# Substitutions in a minibinder against a fungal acylphosphatase

The target was an acylphosphatase from Dothideomycetes, a class of fungi.

Target sequence: MKRIFSTTAKMSTKRISYTVKGEVQGVNFRSFTQKQARSIGVTGFVTNASDGSVQGEAQGSDDAIKQFVQHLNKGPPAASVSSVKHDDISTKSGESSFNVP

The site centered on the target's V24–N28 loop, flanked by E23 on a strand, R30 and S31 on a helix, and a second loop, P76–A78.

The starting minibinder, 81 residues long: DDEDDARRARLIRRLRRNLGRLRRRLERFGGPAELRRLIRKYMKLFKSGRLPPAPPDQSPEQQANDVVDALHEAVDAAAAQ

This is the structural model for those sequences.
Amino acid sequence: MKRIFSTTAKMSTKRISYTVKGEVQGVNFRSFTQKQARSIGVTGFVTNASDGSVQGEAQGSDDAIKQFVQHLNKGPPAASVSSVKHDDISTKSGESSFNVP
Amino acid sequence: DDEDDARRARLIRRLRRNLGRLRRRLERFGGPAELRRLIRKYMKLFKSGRLPPAPPDQSPEQQANDVVDALHEAVDAAAAQ
Repeated sequence: MKRIFSTTAKMSTKRISYTVKGEVQGVNFRSFTQKQARSIGVTGFVTNASDGSVQGEAQGSDDAIKQFVQHLNKGPPAASVSSVKHDDISTKSGESSFNVP
Repeated sequence: DDEDDARRARLIRRLRRNLGRLRRRLERFGGPAELRRLIRKYMKLFKSGRLPPAPPDQSPEQQANDVVDALHEAVDAAAAQ
């Protein structure tokens, strides 16, 4: 029988798009981000953008996404992060990894 | 001008430092000779105050950042084997 909702469905799962600005390329930011995402159960991807920023998408629980954004604001030791902007976007099904494409 | 030169020098100093750490890491685990050769090539280029050539739609500074990040990722992949 159909229900209006199911408690087993999509609780606490959210997805963001993000942009990290600063001295953030050439500092191993993508590898740092992948390592942090894996440790906290976040899936998605990270790329170097042509404008010098680091960009991507991240999906996980509300708490995991908060931790992920905290990691982006800190960055790896060689980075100098000036800003992190992010927006909520539609979730993606079937994603099981955090990639550096 | 002098401000552009200073900005480039800071970038090169940062990239040389990051490549130096990467080279030392590769030597510790006995990584591929090809990667050691590539790292040495870019360290020599940066030591001379130069940046790698870039496609027309990309600045040499961006290309240098991309190259160093790619070398880091290649070393990470080699270390995982």

From binder helix 1, R14 and N18 hydrogen-bonded to the backbone of target Q25 and G26, respectively. From helix 3, N65, V68, D69 and H72 lay along the same loop, while E73 and D76 reached target R30 and S31. All structures and binding effects described here were computed by a predictive model, not measured. Each design was made from, and compared with, the best so far, called the template.

## 1. N18L

Predicted binding under N18L was impaired. N18 had hydrogen-bonded to the backbone of target G26, and with leucine the binder could not be placed reliably. A leucine side chain cannot make that bond, which may have mattered in this pose. The starting design remained the template.

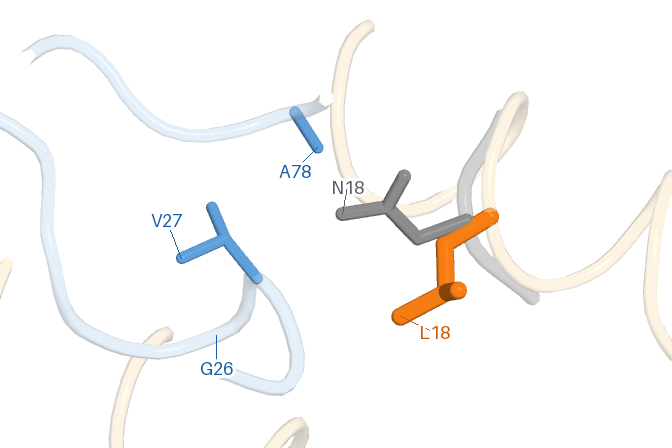
N18L laid onto the template's pose near target G26, V27 and A78, with the old side chain gray, the new one orange and target residues blue. In every panel, a dashed line is a polar contact in that particular model; the text goes by what most predictions agree on, which may be fewer bonds.

## 2. N65F/V68S

With N65F/V68S, the binder was predicted to bind far more tightly. On helix 3, N65 had rested against target Q25 and G26, whereas F65 lay against Q25 alone. S68 kept valine's contact with target G26 and added a hydrogen bond to its backbone. Glycine leaves its backbone accessible, which plausibly suited a small hydroxyl, although neither substitution was tested alone.

The pose also shifted. Binder R21 and D66 gained salt bridges to target E23 and R30, respectively, while binder R14, N18 and D66 lost their earlier hydrogen bonds. This design became the template.

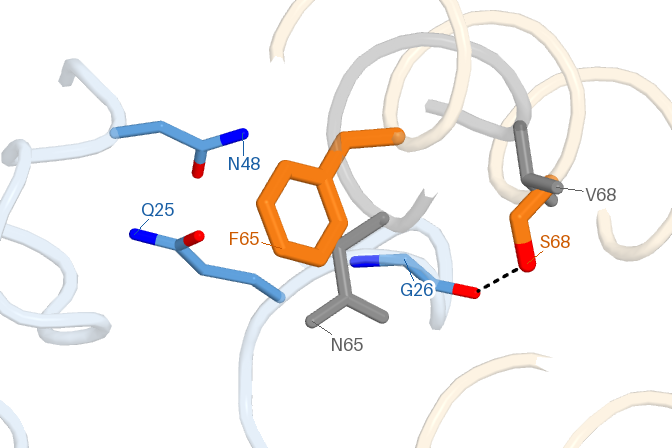
N65F/V68S with target Q25, G26 and N48.

## 3. D69Y

Versus the template, D69Y was expected to be much the weaker binder. D69, on helix 3, had hydrogen-bonded to the backbone of target G26, V27 and N28 and formed a salt bridge with target R30. Tyrosine gave no dependable pose, probably because a bulky neutral ring cannot replace a compact carboxylate among backbone amides.

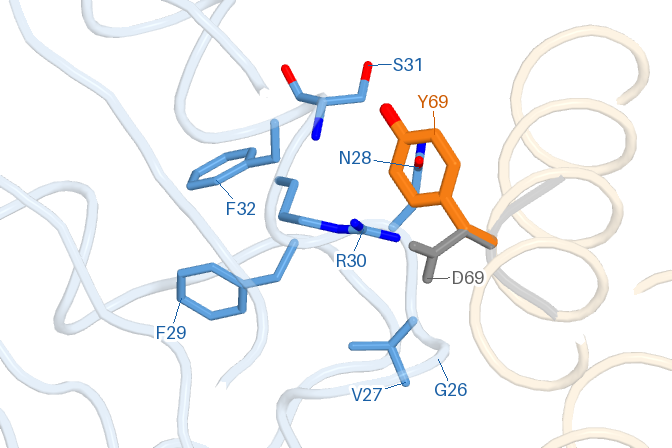
D69Y laid onto the template's pose, with target G26 through F32.

## 4. N18L

Benchmarked against the template, N18L ranked higher for predicted binding. In the shifted pose, N18 only grazed the target. Leucine settled against target G26 and V27, binder R14 regained its bond to the target Q25 backbone, and binder E73 gained one to target S31.

The same substitution had fared worse in design 1. The likely difference was that asparagine now had no hydrogen bond to lose, a reason to revisit substitutions after a pose moves. L18 was carried forward.

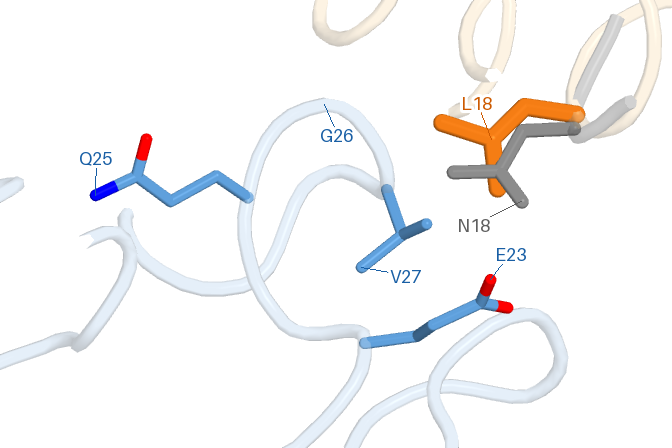
N18L with target E23, Q25, G26 and V27.

## 5. F65D

Modelled binding under F65D was severely impaired. F65 had lain against target Q25, and aspartate left the placement uncertain. A short, charged side chain presumably could not supply the ring's broad packing surface.

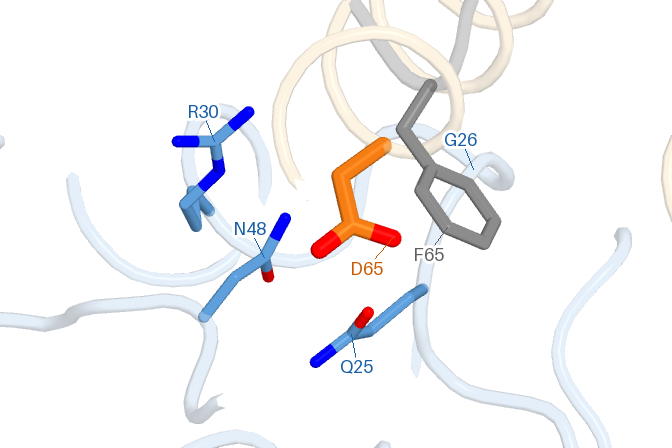
F65D laid onto the template's pose, with target Q25, G26, R30 and N48.

## 6. R40E/K41Q

With R40E/K41Q, the binder appeared in the prediction to bind more tightly. Neither helix 2 position made lasting contact with the target before or after, so the contacts did not explain the gain. The pair lowered the binder's net charge, which might have acted indirectly. Both substitutions joined the template.

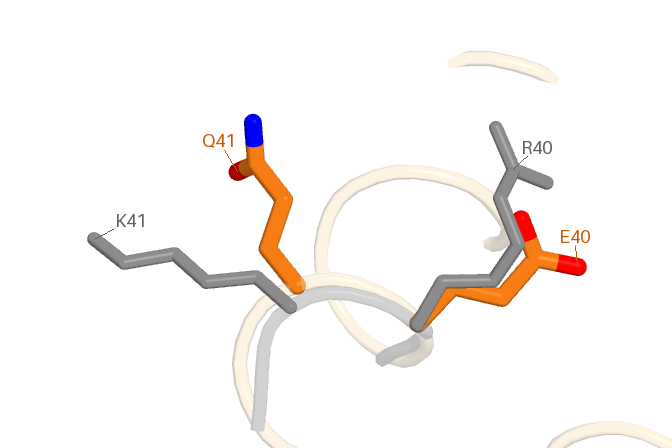
R40E/K41Q, with no target residue near enough to draw.

## 7. S68L

Against the template, S68L was predicted to be a far weaker binder. Leucine still touched target G26 but lacked serine's hydrogen bond to its backbone. Binder E73 gained a bond to target N28, but binder D69 lost its packing against target G26, and binder R25 and D76 left target P77. Both the missing hydroxyl and the extra bulk may have contributed.

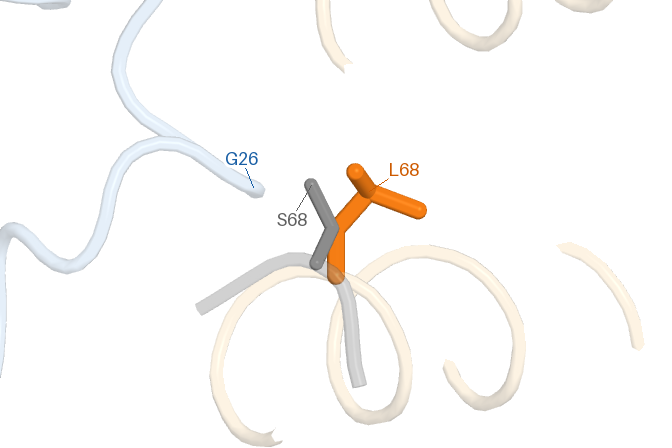
S68L with target G26.

## 8. R17P/S68R

R17P/S68R ranked far below the template for computed binding. R17 had only brushed target E23, whereas S68 had bonded to target G26, and the variant had no reliable pose. Proline could have distorted helix 1, and arginine could have crowded the target loop, but the effects were not separated.

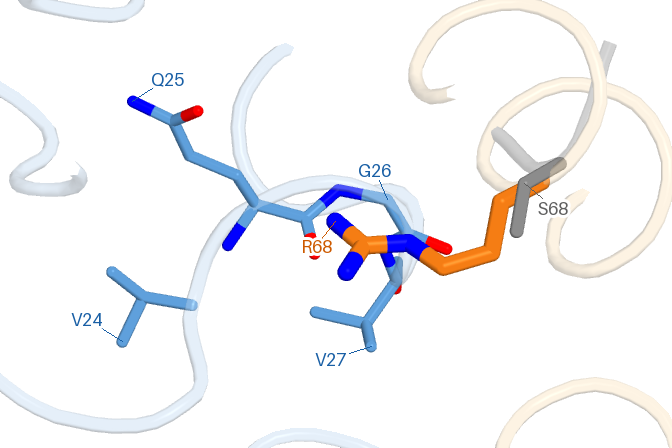
S68R laid onto the template's pose, with target V24 through V27.

## 9. R25M

Under R25M, predicted binding was greatly impaired. R25, on helix 1, had leaned on target P77. Methionine made no persistent target contact, although binder R14 gained one with target E23. Arginine's reach and flat end group may have suited the proline ring better than a simply hydrophobic chain.

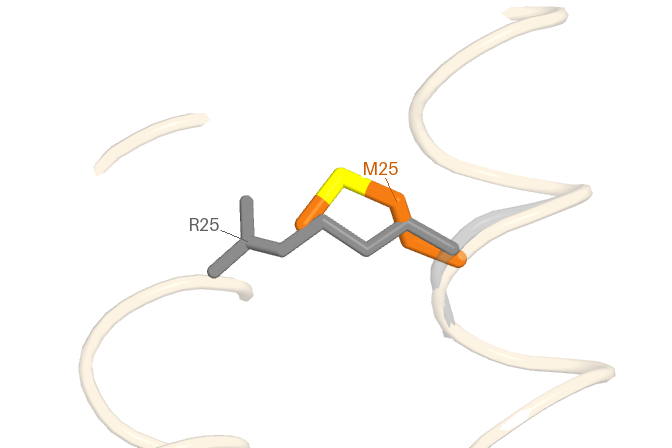
R25M with the old binder laid onto the new pose and no target residue near enough to draw.

## 10. F65Y/E73D

With F65Y/E73D, the binder was expected to bind much less tightly. Y65 kept the contact with target Q25 and added G26. On helix 3, D73 kept glutamate's contacts with target N28 and S31 and added a hydrogen bond to N28. Binder D76 also bonded to target N28 but left target P77. That loss may have mattered, but the contacts did not clearly explain so large a drop from conservative substitutions.

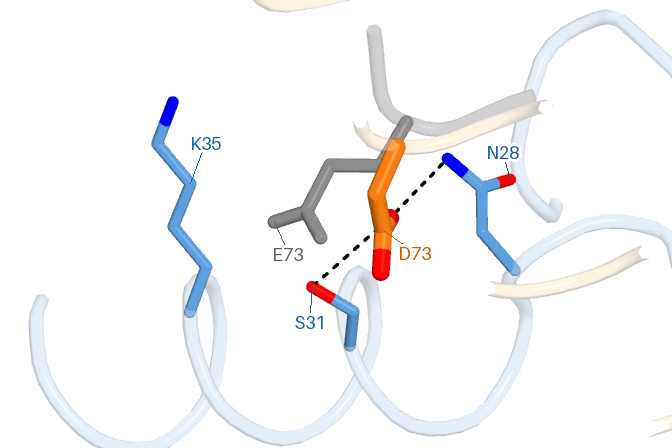
E73D with target N28, S31 and K35.

## 11. F65N/S68V

Versus the template, F65N/S68V was modelled as much the weaker binder. Restoring the starting residues removed the ring against target Q25 and the hydroxyl bonded to target G26, and no trustworthy pose emerged. This agreed with design 2, again without separating the two positions.

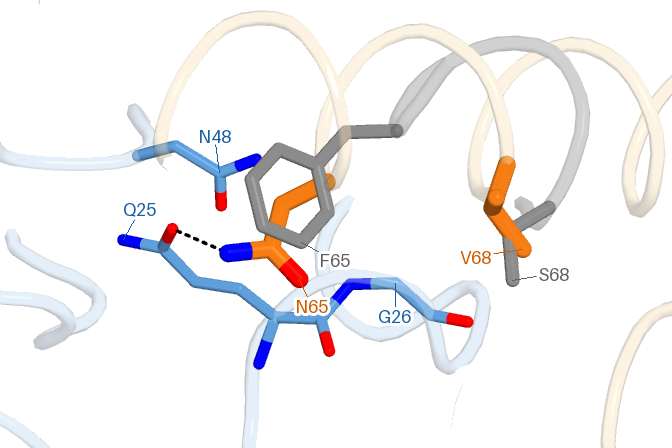
F65N/S68V with target Q25, G26 and N48.

## 12. L18Y/D76M

Benchmarked against the template, L18Y/D76M ranked far lower for predicted binding. L18 had nestled against target E23, G26 and V27, and D76, on helix 3, against target P77. The variant's position was unresolved. Tyrosine may have been too large, or methionine a poor replacement for aspartate.

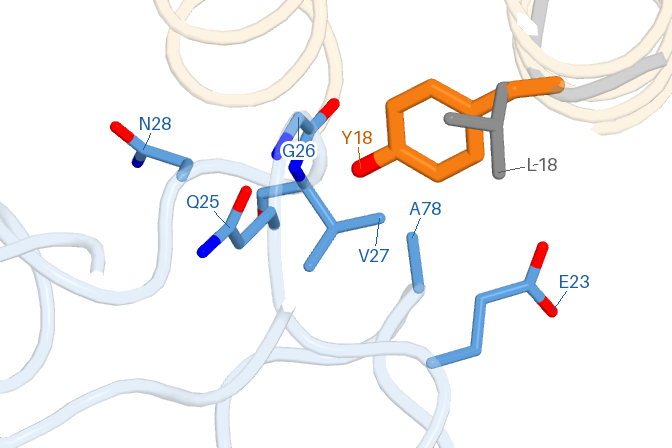
L18Y laid onto the template's pose, with target E23, Q25 through N28, and A78.

## 13. E73Q/D76Y

Computed binding under E73Q/D76Y was sharply impaired. E73 had touched target N28 and hydrogen-bonded to target S31, while D76 met target P77. No reliable complex was obtained. Removing two negative charges near target R30 and K35 was one possible cause, and tyrosine's bulk another.

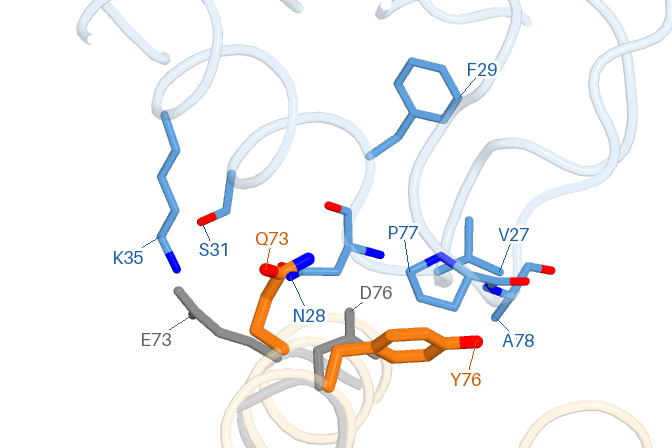
E73Q/D76Y laid onto the template's pose, with target residues including N28, S31, K35 and P77.

## 14. H72R/E73A

With H72R/E73A, the binder was predicted to hold the target far less tightly. H72 had hydrogen-bonded to the backbone of target G26 and rested on target V27. Arginine may not have fitted there, and alanine could not keep E73's bond to target S31. Either could have accounted for the lack of a dependable pose.

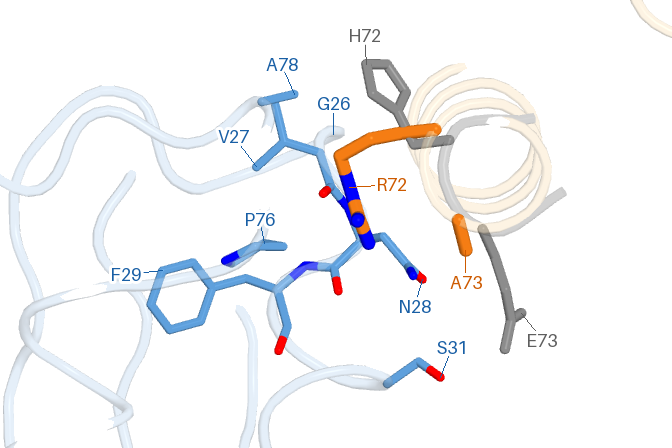
H72R/E73A laid onto the template's pose, with target residues including G26, V27, N28 and S31.

## 15. R17Y/L18N

Compared with the template, R17Y/L18N was expected to be a much weaker binder. Y17 lost arginine's glancing contact with target E23, and N18 only skimmed target E23, V27 and A78 in place of leucine's packing. Other losses included binder R21's salt bridge to target E23 and binder D76's contact with target P77. Helix 1 may have been less securely seated.

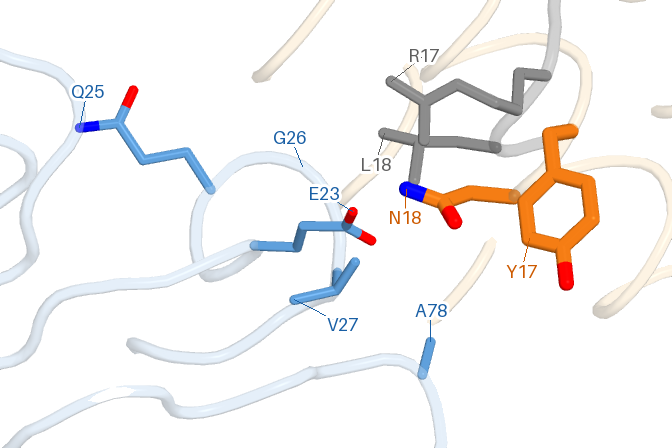
R17Y/L18N with target E23, Q25, G26, V27 and A78.

## 16. D66Y

D66Y ranked far below the template for modelled binding. D66, on helix 3, had formed a salt bridge with target R30, and tyrosine left the binder without a convincing placement. This suggested that the target arginine favored a small acidic partner.

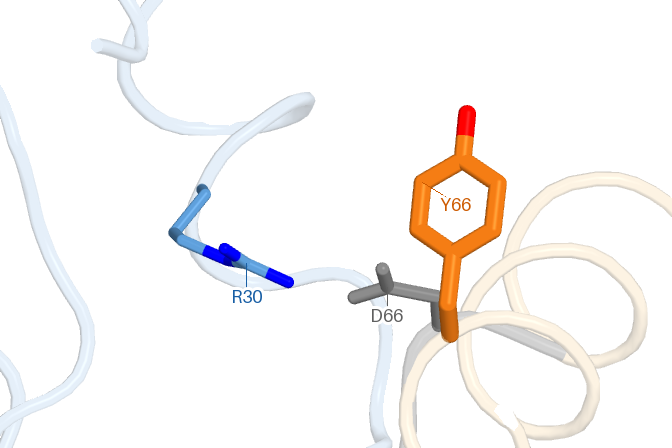
D66Y laid onto the template's pose, with target R30.

## 17. L18N/Q58E

Predicted binding under L18N/Q58E was heavily impaired. Leucine's packing again gave way to faint contacts, here with target E23, Q25 and V27. Position 58, in a binder loop, had no sustained target contact with either residue. Together with designs 4 and 15, this pointed to the loss of L18, though an effect of Q58E could not be excluded.

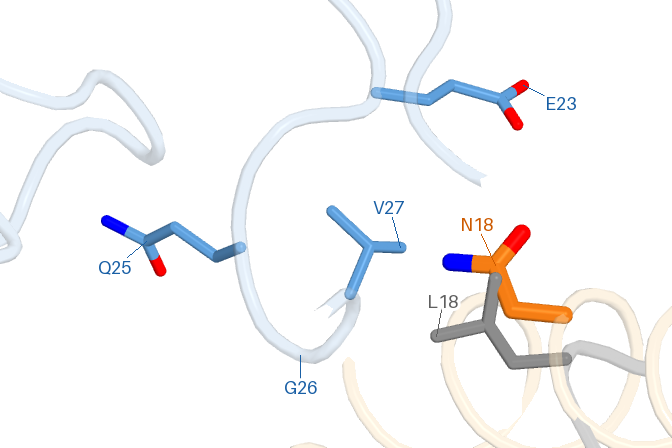
L18N with target E23, Q25, G26 and V27.

## 18. D69L

With D69L, the binder appeared in the model to bind far less tightly. Leucine could reproduce neither aspartate's hydrogen bonds to the target G26–N28 backbone nor its salt bridge to target R30, and the pose became uncertain. Since leucine is much nearer aspartate's size than tyrosine is, lost polar chemistry was the likelier explanation for both results at this position.

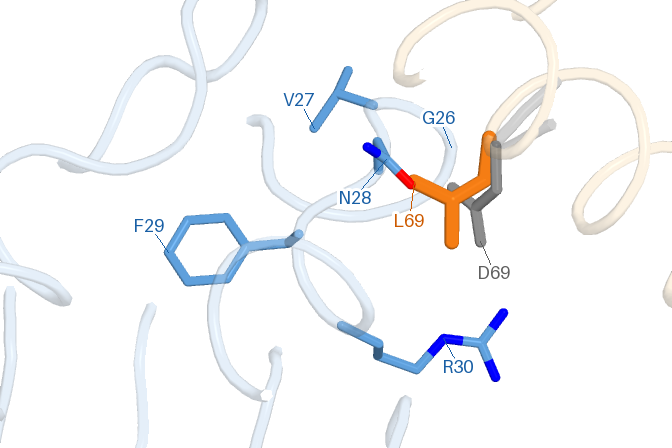
D69L laid onto the template's pose, with target G26 through R30.

## What the predictions favored

The best overall was design 6, which carried N18L/R40E/K41Q/N65F/V68S and ranked far above the start for predicted binding, with a confidently modelled interface.

Final sequence: DDEDDARRARLIRRLRRLLGRLRRRLERFGGPAELRRLIEQYMKLFKSGRLPPAPPDQSPEQQAFDVSDALHEAVDAAAAQ

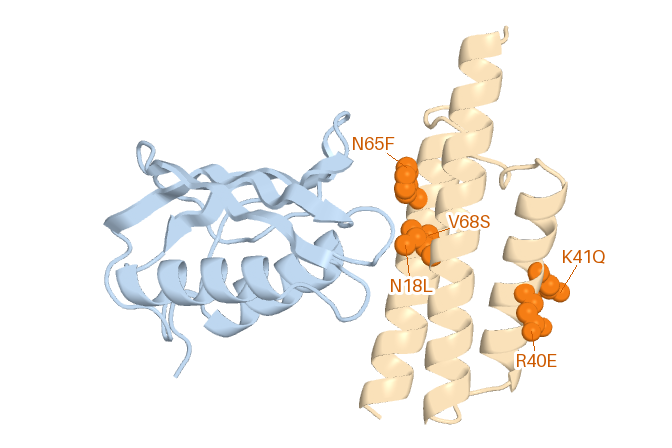
The whole final complex, with the target pale blue, the binder pale orange and side chains that differ from the start as orange spheres.

The predictions favored a binder that hydrogen-bonded to the backbone of the target's G26–N28 stretch, using aspartate at binder position 69 and a small hydroxyl at 68, joined by H72. Beside these they favored nonpolar packing, with phenylalanine at 65 against target Q25 and, once F65 and S68 were present, leucine at 18 against target G26 and V27.

Around this center, binder D66 and R21 paired with target R30 and E23, and binder R25 reached target P77. Keeping binder H72, E73 and D76 also looked preferable, although they were changed only in double substitutions. R40E/K41Q helped without steady contact.

The predictions disfavored bulk at binder position 68, replacing the acids at 66 or 69 with larger neutral residues, aspartate at 65 and methionine at 25.